The target is a TPM domain-containing protein from Streptomyces, possibly a single domain of it. The binder is an antibody Fv.

Target sequence: MIAAGSAVAGSIVTGWFTRSAGQRQAAAARHAGDRQADALLATVQATLDDQRRARAIDRRRQVYLEFTEAAHQVFVQGRTTPEHVARLTHMSWAVGLVGPRSVDDAADALCQEVSSLTGESLSFDEDRVASLYFAFQESARRALDENIP

Starting design: VH: EVQLLESGGGVVQPGGSLRLSCAASGFTSNNDSSNWVRQAPGRGLEWVSAIIALGYRTYYADSVKGRFTISRDNSKNTLYLQMNSLRAEDTAVYYCAKLVVTVTDGGDSIYKEYWGQGTLVTVSS VL: DIVMTQSPLSLPVTPGEPASISCRSSQSLLNSRGDNYLDWYLQKPGQSPQLLIYLASNRASGVPDRFSGSGSGTDFTLKISRVEAEDVGVYYCMQRFQSLRTFGQGTRLEIK

Predicted starting complex, target first:
Amino acid sequence: MIAAGSAVAGSIVTGWFTRSAGQRQAAAARHAGDRQADALLATVQATLDDQRRARAIDRRRQVYLEFTEAAHQVFVQGRTTPEHVARLTHMSWAVGLVGPRSVDDAADALCQEVSSLTGESLSFDEDRVASLYFAFQESARRALDENIP
Amino acid sequence: EVQLLESGGGVVQPGGSLRLSCAASGFTSNNDSSNWVRQAPGRGLEWVSAIIALGYRTYYADSVKGRFTISRDNSKNTLYLQMNSLRAEDTAVYYCAKLVVTVTDGGDSIYKEYWGQGTLVTVSS
Amino acid sequence: DIVMTQSPLSLPVTPGEPASISCRSSQSLLNSRGDNYLDWYLQKPGQSPQLLIYLASNRASGVPDRFSGSGSGTDFTLKISRVEAEDVGVYYCMQRFQSLRTFGQGTRLEIK
Repeated sequence: MIAAGSAVAGSIVTGWFTRSAGQRQAAAARHAGDRQADALLATVQATLDDQRRARAIDRRRQVYLEFTEAAHQVFVQGRTTPEHVARLTHMSWAVGLVGPRSVDDAADALCQEVSSLTGESLSFDEDRVASLYFAFQESARRALDENIP
Repeated sequence: EVQLLESGGGVVQPGGSLRLSCAASGFTSNNDSSNWVRQAPGRGLEWVSAIIALGYRTYYADSVKGRFTISRDNSKNTLYLQMNSLRAEDTAVYYCAKLVVTVTDGGDSIYKEYWGQGTLVTVSS
Repeated sequence: DIVMTQSPLSLPVTPGEPASISCRSSQSLLNSRGDNYLDWYLQKPGQSPQLLIYLASNRASGVPDRFSGSGSGTDFTLKISRVEAEDVGVYYCMQRFQSLRTFGQGTRLEIK
């Protein structure tokens, strides 16, 4: 009786430990699968973020180039016209939309100077306009090198 | 800092040619307006030529138009004056000058103009 | 061409006294924005020219405040409140109103 009872109790206890080990192994397999799924989702998210940043940089580059072209037309002509000012003003607003603030400020400064010269020859003022243009160029170059959140 | 050094002056016969150089040294871009100014011995200053900021436009005094050509090589930071069909009245010390304009955060401009030491051109038979 | 005329052409001055140099242009150097495209230069003996005043009244970087420029349109004046020995040289006005540039004949400032 005592010996038989001990044998049954031993099997029951052994059965519980074996079942518990199986349950822990199954839980560990589910956690490993969850970690793999989380890692894949993180990779997909990082890829989408990279693509979004690339498109944003491309938009900035395009807008900065269009502003640059508008500014160059002023230098090519050697005087400002209402048409040149309107084009440059429009592109300065587009620069403001794509940012960052530092480039917007530089574009605004150049646009204000060119607007104040509407109908004038660039004579002495061309050096000041050029200085503002190169401040924009430097700001734009830095912005294209920066990470976009 | 910017330093300007003219070279290429010398003695030449009337009708001859010379090419003046102005080597700029320093860190600033090649976007500044550059000028040639000459001074005949014992005489006043006479502006000769300019190349404006971005290089799209060049200007000449009437006395040299058609004979002199201003140019710039941005890769060498060097300003040039090609002088052809030289005349006795072209005899002078030739200076290069660069105007640097910096716009501050407050919107003010700081103007600094750099001059070279000059190079002598003598046109005589 | 815009002709620039300076007076006097020779200006002897006692040290510590004021000096005044006049420059007149053959046409107005004033634009619709109110800027006068007139600069002043100094060439000290044996040296290259240096910019003193730009746009009629603004001192260039490093120019002492005893130098001042004034005037508008066709008539401009450079003043030195107290002449020092280092101020000796030839003073030029120059116009930048158009793409062409023109110097005055120069005013030789000398110590008496």

The site spans helical residues around His72 to Gln77 and Glu113 to Leu117, a loop carrying Glu120 to Asp125, and the helix from Glu126 to Phe134. It mixes aromatic side chains with many acidic ones.

Binder residues carry H: or L: for the heavy or light chain, numbered sequentially along each; target residues have no prefix. All structures and binding effects here are computed estimates, untested by experiment. Each mutant is made from the running best and compared with it.

## Mutant 1

Is binding impaired by H:N31Y? Prediction: No, it's preserved.

In CDR-H1, H:Asn31 rests against Phe134, whereas the larger tyrosine only grazes it. Elsewhere, H:Leu54 gains contact with His72 and L:Tyr37 loses its packing on Phe124. Offering one ring to another apparently achieves little here, and the starting design stays the running best.

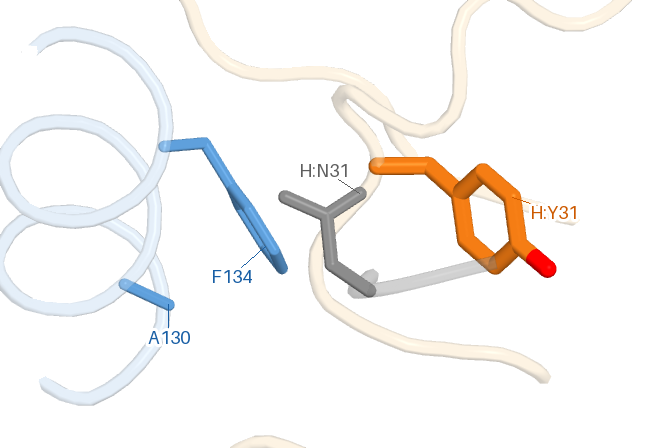
H:N31Y beside Ala130 and Phe134, with the old side chain gray, the new one orange and target residues blue. Each close-up shows one of several predicted models, with close polar atoms joined by dashes; the description keeps to bonds found in a majority of the models.

## Mutant 2

Judge the H:V101A/L:N31S mutant: does binding drop? Prediction: No, it holds steady.

In CDR-H3, H:Val101 packs against Asp127 and makes a backbone hydrogen bond to Ser131; alanine simply nestles against Ser131. In CDR-L1, L:Asn31 brushes Asp125, while serine meets Phe124. Losses and gains may cancel, and neither change is kept.

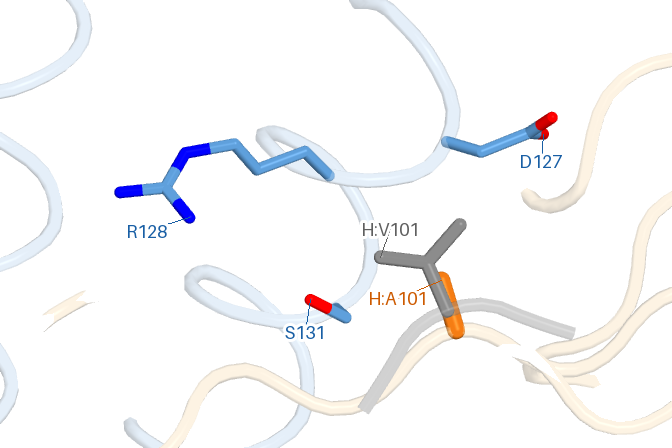
H:V101A with Asp127, Arg128 and Ser131.

## Mutant 3

What does H:L99I/L:S32M do to binding? Prediction: Nothing notable.

H:Leu99 in CDR-H3 lies against Asp127, which isoleucine hardly reaches. L:Ser32 in CDR-L1 hydrogen-bonds to Glu120; methionine lacks the hydroxyl and only skims Ser116, Leu117 and Glu120. L:Arg33 picks up packing on Arg128. The lost bond seems dispensable, perhaps because water competes for it. The running best stands.

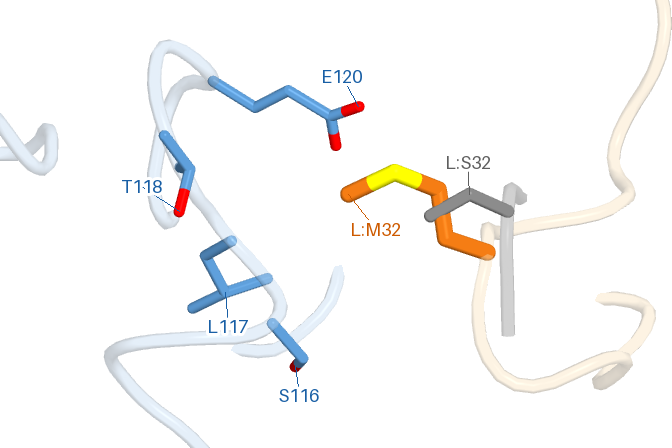
L:S32M with Ser116, Leu117, Thr118 and Glu120.

## Mutant 4

What happens to binding in the L:L100P mutant? Prediction: It likely stays put.

Neither leucine nor proline at this CDR-L3 position makes lasting contact with the target. Proline restricts the backbone, but the loop seems to tolerate that. The change is not carried forward.

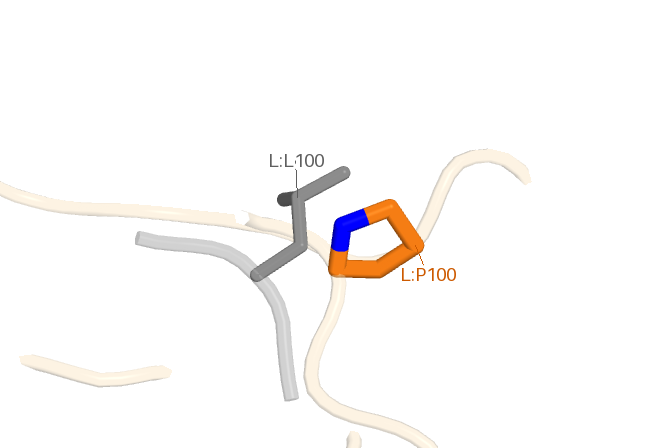
L:L100P, with no target residue near enough to draw.

## Mutant 5

What is the impact of H:D32Y/L:F97L on binding strength? Prediction: It increases.

Neither position, in CDR-H1 and CDR-L3 respectively, touches the target consistently before or after, so contacts don't explain the result. Removing an aspartate might ease the approach to an acidic surface, or the loops might settle differently. Neither change can be credited alone, and both enter the new running best.

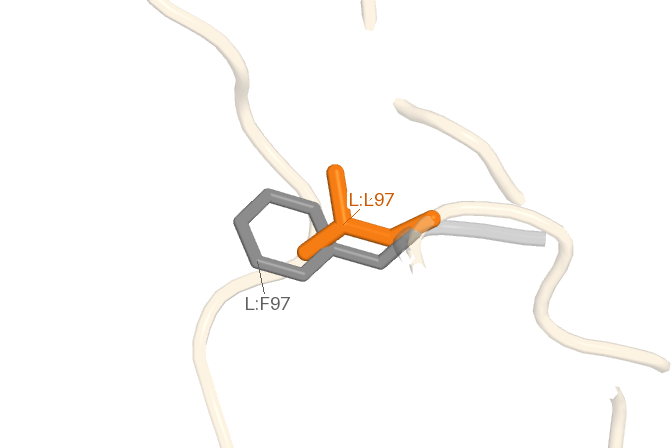
L:F97L, with no target residue near enough to draw.

## Mutant 6

Does H:A53D improve binding, or is it a liability? Prediction: It's a severe liability.

H:Ala53 in CDR-H2 sits lightly against Ala130 and Phe134. Aspartate finds no stable partner, and the antibody shifts on the target. H:Tyr32 now meets Glu126, Asp127 and Ala130, but H:Ser33 loses its hydrogen bond to Asp127, H:Asn31 leaves Phe134, and H:Tyr56 leaves Phe75. A carboxylate is probably unwelcome in a nonpolar spot with acids nearby. Alanine stays.

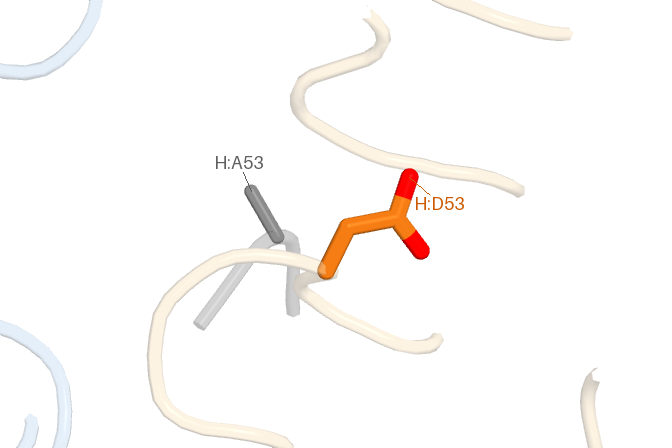
H:A53D, with no target residue near enough to draw.

## Mutant 7

Is binding impaired by L:R33L? Prediction: No, it's maintained.

L:Arg33 in CDR-L1 forms salt bridges with Glu113 and Asp125, but also lies near the positive Arg128. Leucine gives up attraction and repulsion alike and packs against Ser116 and Leu117. The trade appears even, so the running best keeps arginine.

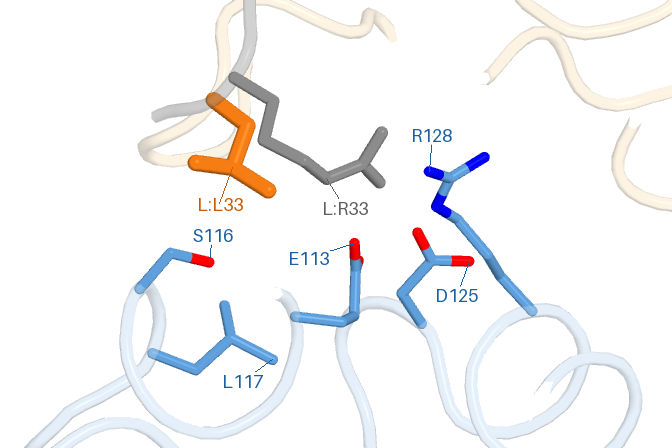
L:R33L with Glu113, Ser116, Leu117, Asp125 and Arg128.

## Mutant 8

Judge H:R57F/H:V103G: does binding drop? Prediction: Yes, it drops sharply.

H:Arg57 in CDR-H2 hydrogen-bonds to the Phe75 backbone and pairs with Glu126. Phenylalanine can do neither and merely rests on Gly78. In CDR-H3, H:Val103 covers Arg128 and Leu132, and glycine loses that packing. New contact between H:Val101 and Ser131 seems poor compensation. The blame cannot be divided, and both changes are dropped.

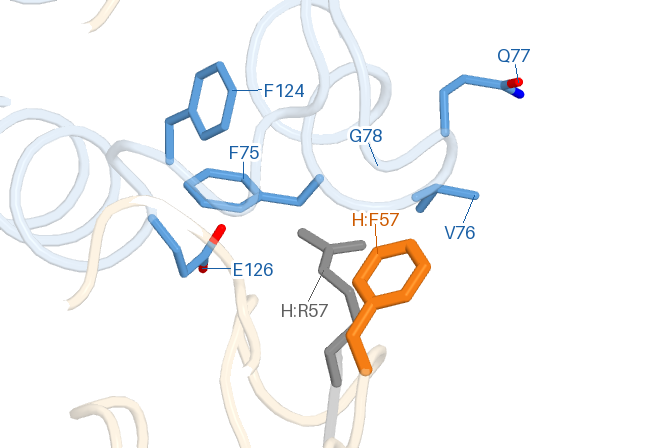
H:R57F with Phe75, Val76, Gln77, Gly78, Phe124 and Glu126.

## Mutant 9

What does H:V103W/L:R101A do to binding? Prediction: It weakens binding.

Tryptophan retains valine's packing on Arg128 and Leu132 and adds a hydrogen bond to Ser131. H:Val101 gains packing on Ser131, and L:Arg33 on Ser116. However, the backbone bonds from H:Val101 to Ser131 and H:Gly107 to Arg128 disappear, perhaps because the bulky ring displaces CDR-H3. In CDR-L3, alanine also removes the salt bridge between L:Arg101 and Asp127. Either change could be responsible, and neither is kept.

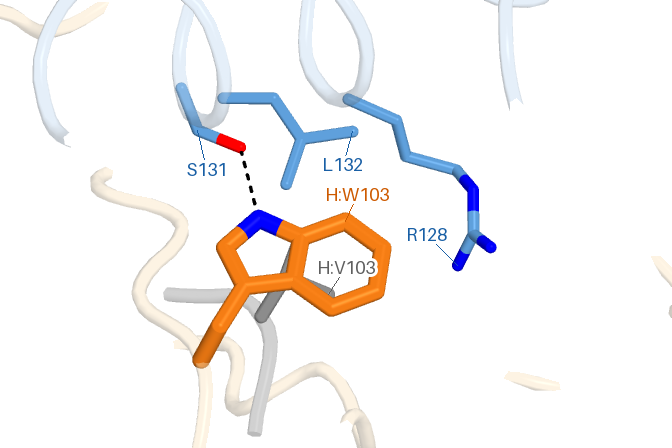
H:V103W with Arg128, Ser131 and Leu132.

## Mutant 10

What happens to binding with H:V103T alone? Prediction: It likely goes down.

Threonine resembles valine, with a hydroxyl replacing a methyl. It still touches Leu132 but releases Arg128. H:Val101 packs on Ser131 while losing its backbone bond there and its contact with Asp127; H:Tyr32 reaches Phe134. Read alongside the glycine and tryptophan mutants, this suggests that a compact nonpolar side chain seats the loop best. Valine remains.

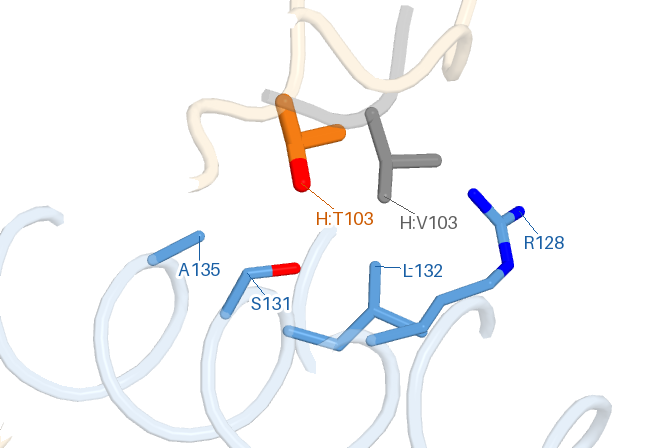
H:V103T with Arg128, Ser131, Leu132 and Ala135.

## Mutant 11

How does H:G107V affect binding strength? Prediction: It decreases.

The backbone hydrogen bond from this CDR-H3 position to Arg128 survives, and H:Val101 gains packing on Ser131, so the contacts leave the decline unexplained. Glycine permits backbone angles that valine resists, and strain is one possible cause. Glycine stays.

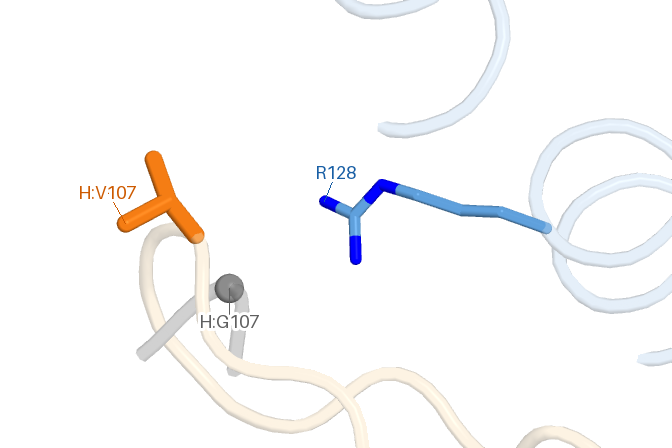
H:G107V beside Arg128.

## Mutant 12

Does H:Y56M/H:Y59E help binding, or is it a liability? Prediction: It's a liability.

Both changes lie in CDR-H2. Methionine preserves the packing of H:Tyr56 on Phe75 and Val76, and also touches His72. H:Tyr59 lies against Glu126 and hydrogen-bonds to it; glutamate makes no lasting contact and may be repelled. Between them, H:Arg57 gains contact with Gly78 but loses its bond to the Phe75 backbone. The lost polar contacts plausibly matter, though neither change is tested alone. Both tyrosines stay.

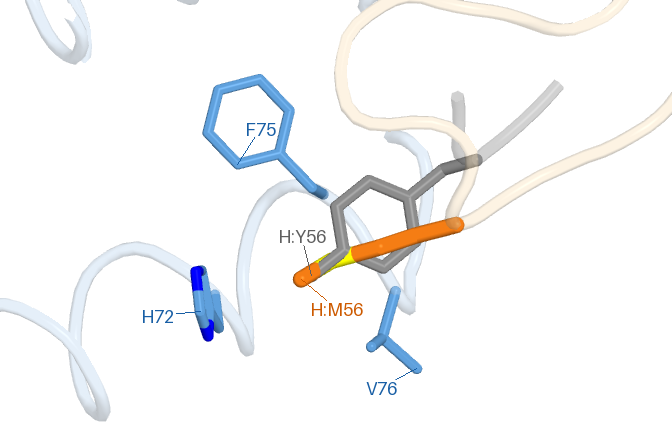
H:Y56M with His72, Phe75 and Val76.

## Mutant 13

Is binding impaired by H:S33L/H:R57Y? Prediction: Yes, it's impaired.

Leucine in CDR-H1 cannot replace the hydrogen bond from H:Ser33 to Asp127. Tyrosine abandons the links of H:Arg57 to Phe75 and Glu126, instead bonding to the Val76 and Gln77 backbone and packing on Gln77 and Gly78.

The antibody repositions: H:Tyr32 gains Phe134 and L:Arg33 gains Ser116, while H:Val103 and H:Gly107 let go of Arg128. Both aromatic replacements of H:Arg57 sacrifice the salt bridge, which hints at its value, but each comes with another change. The running best stands.

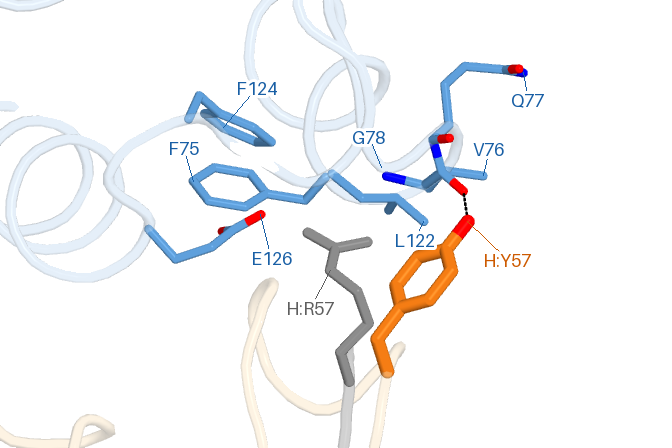
H:R57Y with Phe75, Val76, Gln77, Gly78, Leu122, Phe124 and Glu126.

## Mutant 14

Judge H:I52M: does binding drop? Prediction: No, it climbs.

H:Ile52 in CDR-H2 packs against Glu126. The longer, more flexible methionine keeps that contact and extends to Ser123. H:Tyr32 also settles against Asp127, Ser131 and Phe134, as H:Asn31 leaves Phe134. The added reach and the rearranged CDR-H1 may both contribute. This mutant becomes the running best.

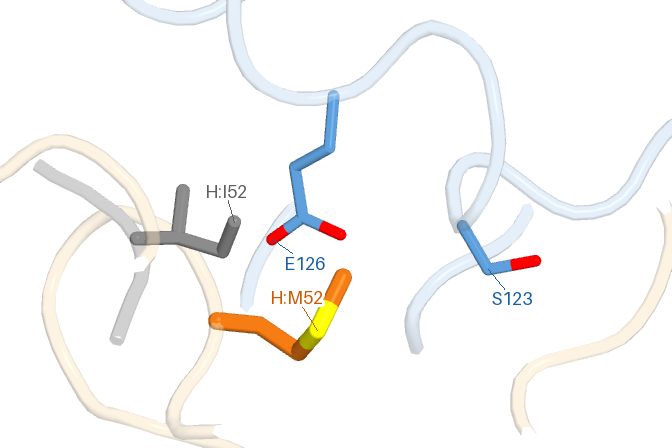
H:I52M with Ser123 and Glu126.

## What the target wants

The best design overall carries H:D32Y/H:I52M/L:F97L. It is predicted to bind far better than the start, with moderate confidence in the modeled interface.

Final design: VH: EVQLLESGGGVVQPGGSLRLSCAASGFTSNNYSSNWVRQAPGRGLEWVSAIMALGYRTYYADSVKGRFTISRDNSKNTLYLQMNSLRAEDTAVYYCAKLVVTVTDGGDSIYKEYWGQGTLVTVSS VL: DIVMTQSPLSLPVTPGEPASISCRSSQSLLNSRGDNYLDWYLQKPGQSPQLLIYLASNRASGVPDRFSGSGSGTDFTLKISRVEAEDVGVYYCMQRLQSLRTFGQGTRLEIK

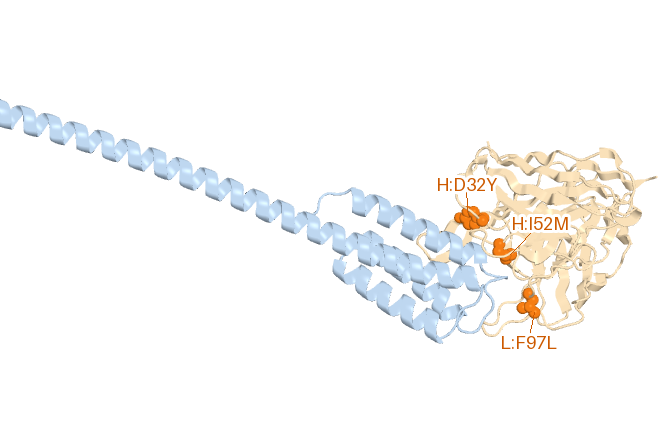
The final complex, with the target pale blue, the binder pale orange and the side chains that differ from the start as orange spheres.

The predictions favor a heavy chain that combines nonpolar packing with polar partners for the target's acids. H:Leu54 and H:Tyr56 cover the patch around His72 and Phe75, with H:Leu54 also reaching Tyr133 and Phe134. Flexible H:Met52 spans Ser123 and Glu126, and aromatic H:Tyr32 lies along the helix from Asp127 to Phe134. Positive H:Arg57 pairs with Glu126, while the hydroxyl of H:Ser33 serves Asp127. In CDR-H3, compact, nonpolar H:Val103 meets Arg128 and Leu132, and H:107 does better as glycine.

The light chain contributes L:Tyr37 at Phe124 and Asp125, and L:Leu97 at Phe124. Its CDR-L1 looks more forgiving, accepting either arginine or leucine at L:33.

The predictions argue against an acid at H:53, a polar threonine at H:103 and valine at H:107. Less certainly, because those changes come in pairs, they discourage an acid at H:59, glycine or tryptophan at H:103, and removing the partners of Glu126 and Asp127.